The target was a bacterial gliding motility-associated C-terminal domain-containing protein.

Target sequence (residues cited without a prefix): MKVYKGPDIFVPNAFTPNNDGRNDVLKAIPVGIKVFKYFVIYNRYGEKIFHSTNPSQGWNGNLNGRLQPNGVFVWYAEGEDVNGKLITRKGTVLLLQ

Starting antibody Fv (heavy chain H: and light chain L:, each numbered sequentially): VH: QVQLVQSGAEVKKPGSSVKVSCKASGGTYNLYRMSWVRQAPGQGLEWMGWIMTGVGDPNYAQKFQGRVIITADESSNTAYMELNSLKSEDTAVYYCAKELDDDNFDEGYEMIMAMAIWGQGTMVTVSS VL: DIVLTQTPLSLPVSLGDQASISCRSSQSLLGSDGNTNLHWYLQKPGQSPKLLIYKVSNRASGVPDRFSGSGSGTDFTLKISRVEAEDLGVYFCSQRRSASSITFGAGTKLELK

This is the structural model for those sequences.
Amino acid sequence: MKVYKGPDIFVPNAFTPNNDGRNDVLKAIPVGIKVFKYFVIYNRYGEKIFHSTNPSQGWNGNLNGRLQPNGVFVWYAEGEDVNGKLITRKGTVLLLQ
Amino acid sequence: QVQLVQSGAEVKKPGSSVKVSCKASGGTYNLYRMSWVRQAPGQGLEWMGWIMTGVGDPNYAQKFQGRVIITADESSNTAYMELNSLKSEDTAVYYCAKELDDDNFDEGYEMIMAMAIWGQGTMVTVSS
Amino acid sequence: DIVLTQTPLSLPVSLGDQASISCRSSQSLLGSDGNTNLHWYLQKPGQSPKLLIYKVSNRASGVPDRFSGSGSGTDFTLKISRVEAEDLGVYFCSQRRSASSITFGAGTKLELK
């Protein structure tokens, strides 16, 4: 059981969008967030390749039907807790085919 | 290093609008939080709102809600602040300011709402 | 809105003096995550503000170690161990408690006697 440490947004550090039914979709996991604002992913060139305001949606590794190369991508996520406090997170994720 | 260059000084009549631009250069990211802060002559600093530029998601101070529009154009790395229904008390220097970025891309750290990089300021004078 | 009260409003000093500036908040600035978003800026005449200290006690890049911040809850202090001429100007504290609540203190002018 994971101990609750206050409002947070979690994103895995790697995923494998190879359609084996495991780790094929990368999504943000809000905890204690009243208003989810966004989850966005950028490639190493600064191009925005995924954008969602719905925490149930995740990135399947594609841009315009084209699977992105293996490598490191940068993500950002943000939401507000019940008190209106802004919870902002960023990090990297490794895409492995 | 990031630099913020703002549009030039403006003289406006009461009841009109002003739109100040703030161009960011030298950065490595297209997503950043940009605040707008004003300072009337001889007065302190007053926060007006911010936008997350890569998302286009503004947040406004209650005092300015309904009068201020903050936008951003990702393709030009330029943020804008438009203030409507100008009055003489809106005479001020208007600053854009970028949030402090942590240079370390560790997973899960919280971005800080401290304004690390400031534009040079834009004087807006509202006179009848 | 959270009110930040700075004292003193004017602080005359001689070069080499220790200086101390107070910022008091109308509400606790301690966040549920244990962070306190209380920041200090210096504005020199004719210039934009410059970030000095963020999150109570962290010096921004390039800020000399003669600047230190401390405090918790509602009471915060900026100290300058030995004032230099380049330190003169107006010091502002600032807080961010929520997404739409960012406020500044009225400023403390550090000036020569």

All structures and binding effects described here were computed, and experiments would be needed to confirm them.

For the H:R33M and H:Y109F design, binding was expected to be weaker than that of the template, the best design so far and here the starting Fv. H:R33 in CDR-H1 had formed a salt bridge with E78 and a hydrogen bond to T88, while H:Y109 in CDR-H3 only grazed T88 and R89. No reliable pose emerged. Methionine cannot replace that charge pairing, a plausible cause, although the swaps were not separated.

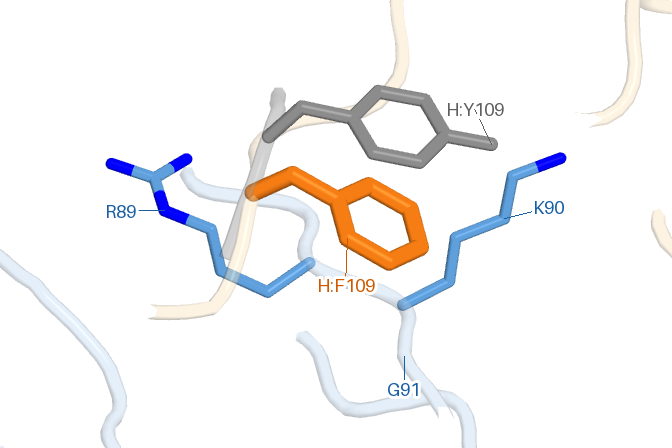
H:Y109F near target R89, K90 and G91, with the old side chain gray, the new one orange and target residues blue. Only one of the repeated predictions is pictured each time, with dashes for its possible hydrogen bonds; a bond that most other predictions lack is treated as absent in the text.

When H:L31I and L:S98G were modeled, the complex was destabilized and its geometry became uncertain. H:L31 in CDR-H1 had rested against Y42 and Y76, whereas L:S98 in CDR-L3 had no consistent contact. Isoleucine branches closer to the backbone and may have fitted the tyrosines less well, or glycine may have loosened the light-chain loop.

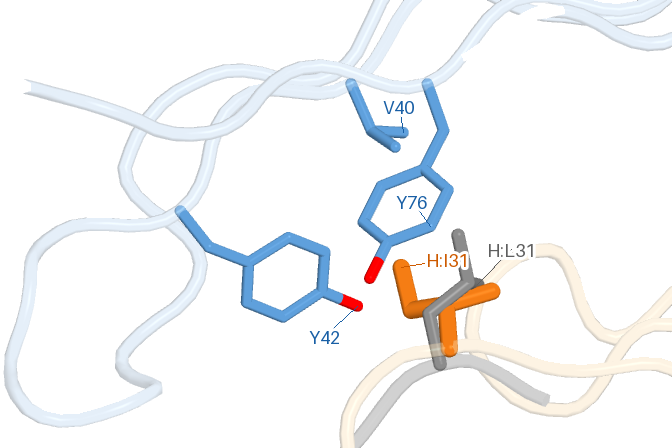
H:L31I, overlaid on the template pose, with target V40, Y42 and Y76.

L:S32M was evaluated next and gave a predicted looser binder than the template. The CDR-L1 serine had only brushed K85, and the variant could not be placed with confidence. A longer, nonpolar side chain may have suited this charged edge poorly, but so faint a contact explained little.

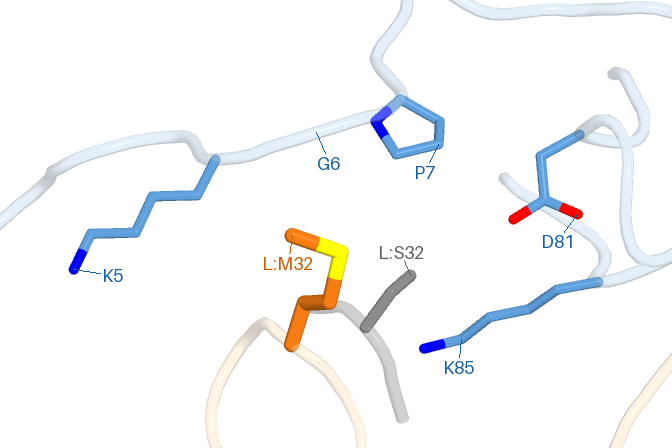
L:S32M among target K5, G6, P7, D81 and K85.

With H:L31I and H:D57N, the expected binding was weaker than the template's, and no dependable pose was found. H:D57 in CDR-H2 had paired with K37 while lying near the like-charged E78, so asparagine would remove both an attraction and a repulsion. The recurring H:L31I again altered the side chain facing Y42 and Y76, but was not tested alone.

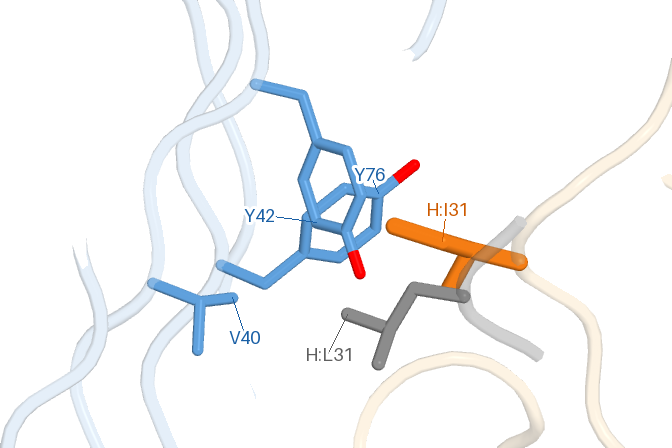
H:L31I beside target V40, Y42 and Y76.

Modeling H:W50Y left the stability of the complex essentially unchanged. The CDR-H2 tryptophan had lain against L86, and the smaller tyrosine made only glancing contact with L86 and E78. Close packing here appeared dispensable, at least with an aromatic ring retained. The starting Fv remained the template.

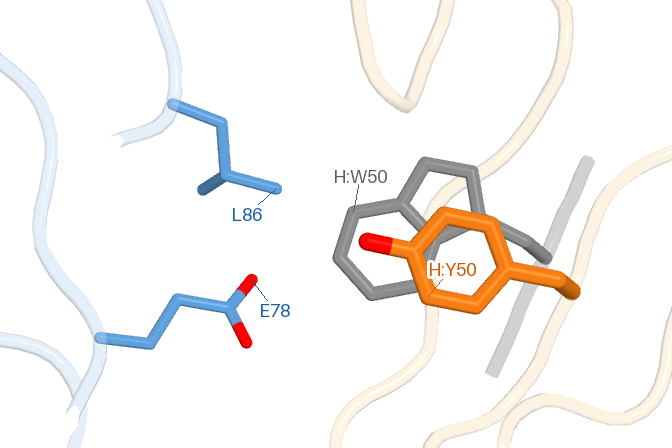
H:W50Y with target E78 and L86.

Evaluation of H:Y109S with H:M113L, both in CDR-H3, yielded a predicted tighter binder than the template. Where the tyrosine had skimmed T88 and R89, H:S109 hydrogen-bonded to K90, including a backbone-to-backbone bond. H:M113 had grazed L86, and the leucine held no persistent contact. The pose shifted: H:T28 and H:L31 reached G46 and H:N30 made a backbone hydrogen bond with Y42, while the H:R33 bond to T88 and the H:M52 contact with Y38 were lost. A small residue may have let the loop approach the target strand, though neither swap was isolated. This design became the template.

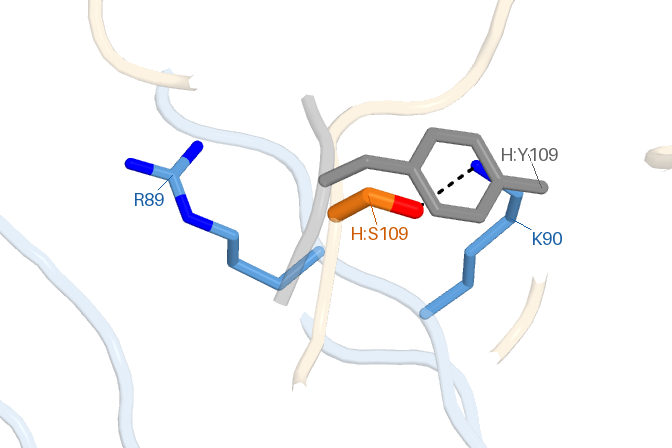
H:Y109S alongside target R89 and K90.

For the H:V55W and H:M111H design, binding was expected to be far weaker than the template's. H:V55 in CDR-H2 had nestled against Y38, V40 and target H51. H:M111 in CDR-H3 had contacted Y76 and T88, with a backbone hydrogen bond to the latter. The variant had no credible pose. Tryptophan could have crowded the first site, and a rigid, polar histidine could have fitted the second poorly.

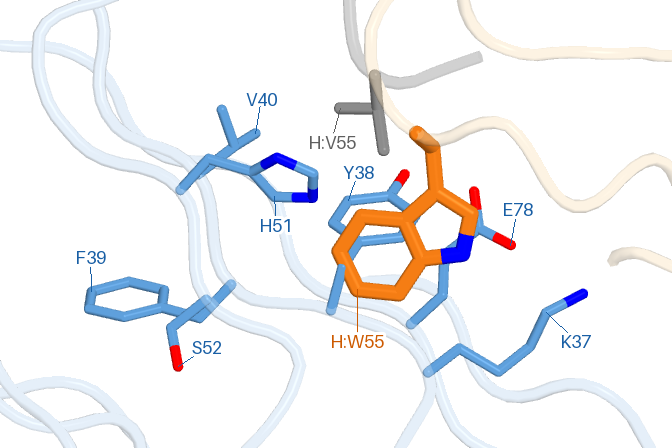
H:V55W, overlaid on the template pose, with target K37, Y38, V40, H51 and E78.

When H:T53V was modeled, the complex was greatly stabilized. Neither threonine nor valine at this CDR-H2 position made lasting contact with the target, yet the pose moved. H:N30 gave up its hydrogen bonds with Y42 and G46, settled against Y42 and Y76, and hydrogen-bonded to Y76, while H:T28 left G46. Exchanging a hydroxyl for a methyl presumably acted indirectly, perhaps through packing beneath the loops. The swap was carried into the template.

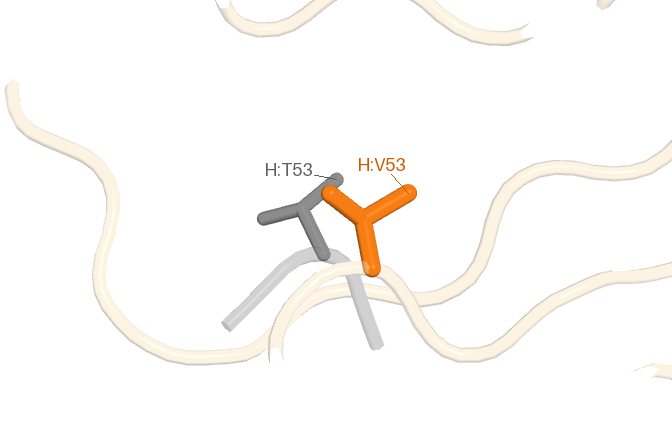
H:T53V, with no target residue close enough to be drawn.

The pairing of H:L113S and L:N35Y was evaluated as a much looser binder than the template in the model. H:L113, which by now lay against L86, lost that contact as serine, and the CDR-L1 tyrosine did not keep the asparagine's faint contact with K85. Contacts of H:M52 with Y38 and H:F105 with Y76 also disappeared, as did the salt bridge from H:D102 to K90. Either reduced nonpolar support or added bulk could have unsettled the neighboring loops.

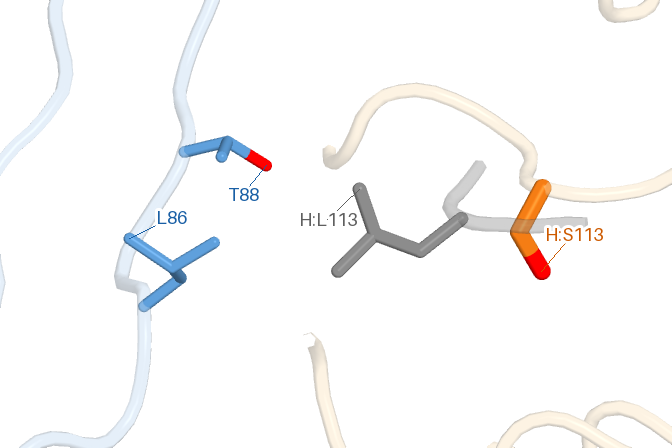
H:L113S near target L86 and T88.

For H:S109P, the expected binding fell far below the template's, and the pose was unresolved. The CDR-H3 serine had lain against K90 and shared a backbone hydrogen bond with it. Proline lacks an amide hydrogen and restricts the backbone, so it probably disrupted this pairing with the target strand.

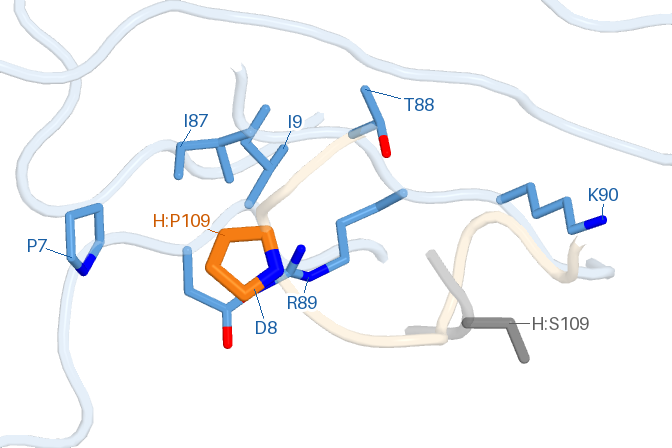
H:S109P, overlaid on the template pose, with target I87, T88, R89 and K90.

Modeling H:E110Y with L:S32K strongly destabilized the complex, leaving no trustworthy pose. H:E110 in CDR-H3 had formed a salt bridge with R89, and L:S32 had lightly touched P7, D81 and K85. Together the swaps removed an acid and added a base near positively charged target residues, which may have been unfavorable, as may their greater bulk.

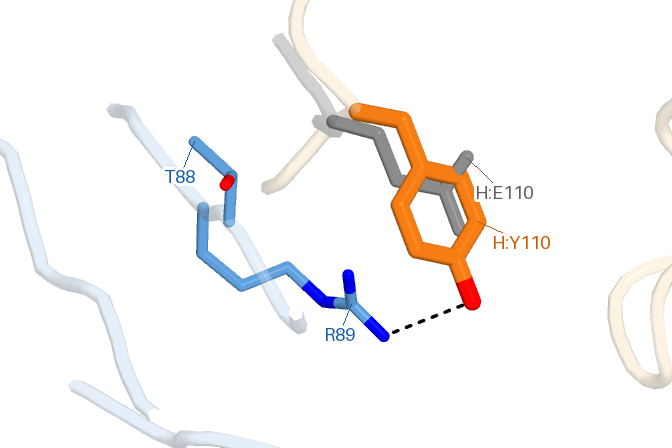
H:E110Y next to target T88 and R89.

Evaluated alone, L:D33K gave a predicted looser binder than the template. The CDR-L1 aspartate had been in marginal contact with K85. Lysine formed a salt bridge with D8 but also pressed against the like-charged R89. In CDR-L3, L:R97 gained a backbone hydrogen bond with L86 and L:A99 lost contact with it. The new salt bridge apparently did not offset the repulsion and rearrangement.

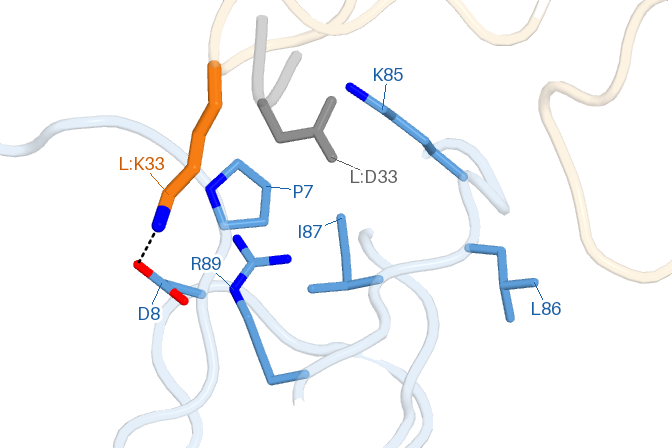
L:D33K among target P7, D8, K85, I87 and R89.

For the H:F105R and L:A99G design, binding was expected to be much weaker than the template's. H:F105 in CDR-H3 had covered V74, Y76, K90 and G91, and L:A99 had met E80 and L86. The variant's placement was uncertain. Arginine would bring positive charge to a largely nonpolar patch beside K90, and glycine would remove the alanine's methyl group, so either could have contributed.

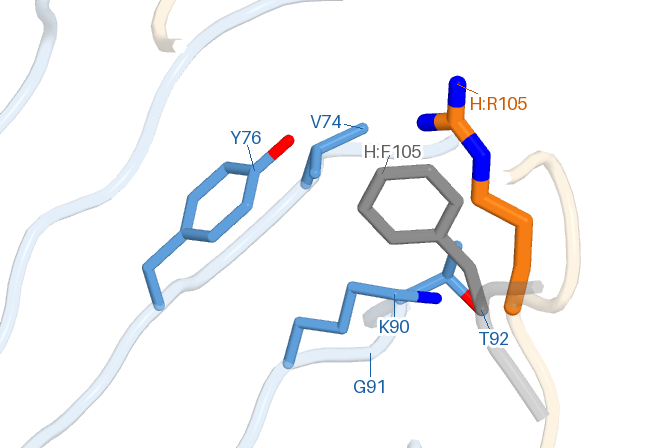
H:F105R with target V74, Y76, K90, G91 and T92.

When H:N30D and H:L31Q were modeled, the complex was severely destabilized and had no well-defined pose. Both CDR-H1 residues had leaned on Y42 and Y76, with H:N30 hydrogen-bonding to Y76 and H:L31 also reaching Y38. Placing a charge and a polar amide against these rings probably cost more in desolvation than it returned.

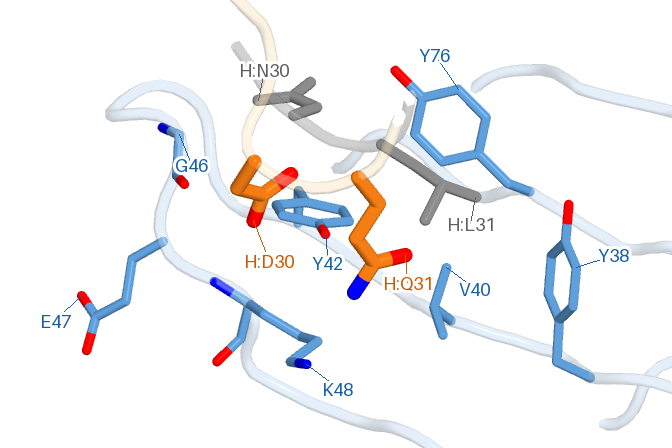
H:N30D and H:L31Q, overlaid on the template pose, with target Y38, V40, Y42 and Y76.

The next evaluation, of H:D102N with H:L113K, produced a predicted far looser binder than the template. In CDR-H3, H:D102 had formed a salt bridge with K90 and H:L113 had abutted L86. No convincing pose was obtained. One swap neutralized the lysine's partner and the other put a charge beside a nonpolar side chain, and their effects could not be separated.

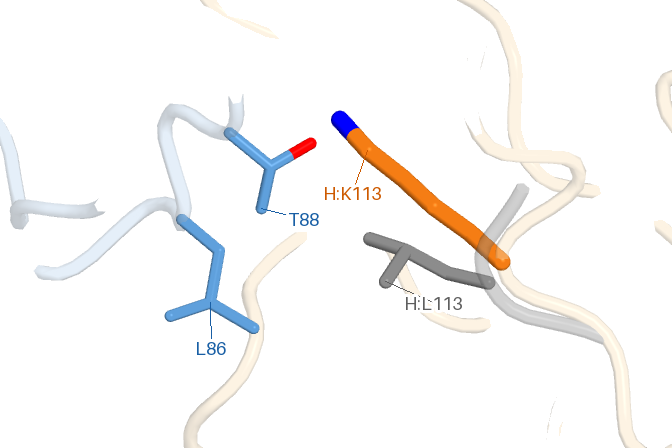
H:L113K, overlaid on the template pose, with target L86 and T88.

With H:N30F and H:W50K, binding was expected to be far weaker than the template's. Phenylalanine kept contact with Y42 and Y76 and reached G46, but lacked the hydrogen bond to Y76. H:W50 had skimmed K37, E78 and L86, whereas lysine only grazed E78. H:M111 gained contact with K90 and L:R97 a backbone bond with L86, but H:S109 no longer rested on K90, H:L113 left L86, and the salt bridge from H:E110 to R89 broke. Either swap may thus have disturbed the seating of CDR-H3.

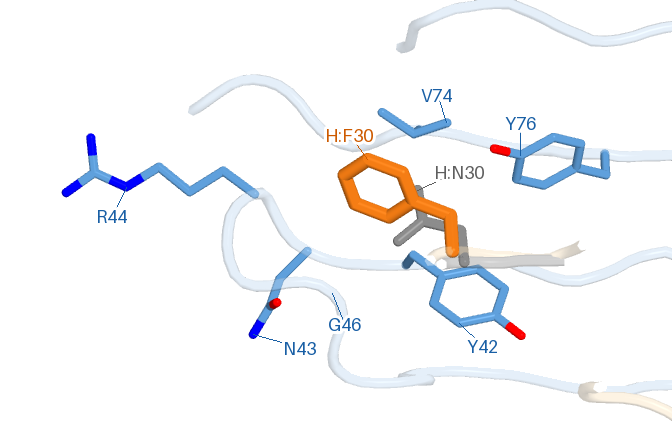
H:N30F among target Y42, G46, V74 and Y76.

Modeling H:E99D with L:R97Y stabilized the complex. Neither acid at the CDR-H3 position engaged the target consistently. In CDR-L3, arginine had scarcely reached K85, whereas tyrosine lay against it and formed a backbone-to-backbone hydrogen bond with L86. Contacts were also gained by H:V55 with V40, H:M111 with E78 and H:L113 with T88. The salt bridge from H:E110 to R89 was lost, suggesting it was not essential. A neutral ring plausibly suited K85 better than another positive charge, although H:E99D may have helped indirectly. Both swaps entered the template.

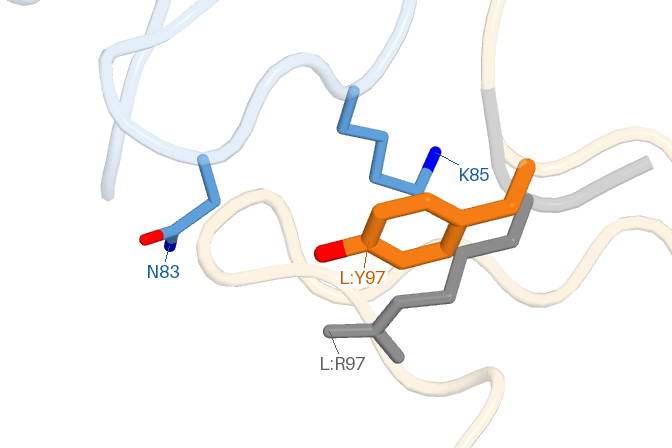
L:R97Y beside target N83 and K85.

On evaluation, H:D106E with H:E107P was predicted to bind about as tightly as the template. In CDR-H3, H:D106 had grazed K90 and H:E107 had made no regular contact. Both replacements lightly touched K90 and G91, and H:G108 gained a backbone hydrogen bond with K90. These peripheral positions seemed tolerant, but the added bond brought no clear benefit and the template was retained.

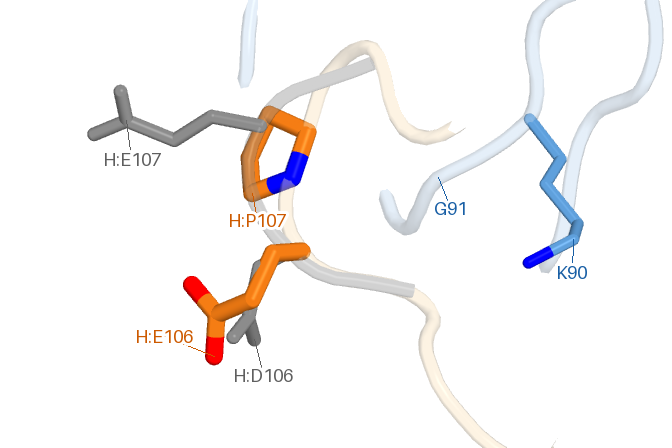
H:D106E and H:E107P near target K90 and G91.

The best design overall carried H:T53V, H:E99D, H:Y109S, H:M113L and L:R97Y. It had a confidently modeled interface and was predicted to bind far more strongly than the starting Fv.

Final sequence: VH: QVQLVQSGAEVKKPGSSVKVSCKASGGTYNLYRMSWVRQAPGQGLEWMGWIMVGVGDPNYAQKFQGRVIITADESSNTAYMELNSLKSEDTAVYYCAKDLDDDNFDEGSEMILAMAIWGQGTMVTVSS VL: DIVLTQTPLSLPVSLGDQASISCRSSQSLLGSDGNTNLHWYLQKPGQSPKLLIYKVSNRASGVPDRFSGSGSGTDFTLKISRVEAEDLGVYFCSQRYSASSITFGAGTKLELK

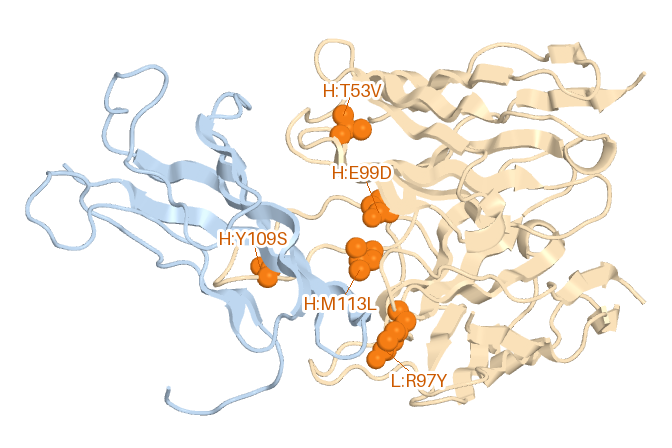
The final complex, with the target pale blue, the binder pale orange and side chains differing from the start shown as orange spheres.

Taken together, the predictions favored nonpolar side chains on the target's exposed sheet: leucine at H:31 against Y38, Y42 and Y76, compact valine at H:55 by V40, phenylalanine at H:105 over V74 and Y76, methionine at H:111 by T88, and leucine at H:113 by L86. A neutral amide at H:30 supplied a hydrogen bond to Y76. Backbone pairing with L86 and K90 went with tyrosine at L:97 and serine at H:109. Complementary charges surrounded this core, with H:R33 at E78 and acids at H:57, H:74, H:102 and L:33 meeting K37, K48, K90 and K85, respectively. Valine at H:53 was strongly favored without directly engaging the target.

The predictions disfavored proline at H:109, methionine at L:32 and lysine at L:33, near R89. On the less direct evidence of paired swaps, they also argued against polar or charged replacements at the nonpolar contacts, extra bulk at H:55, and removal of the charges facing E78, K37 and K90.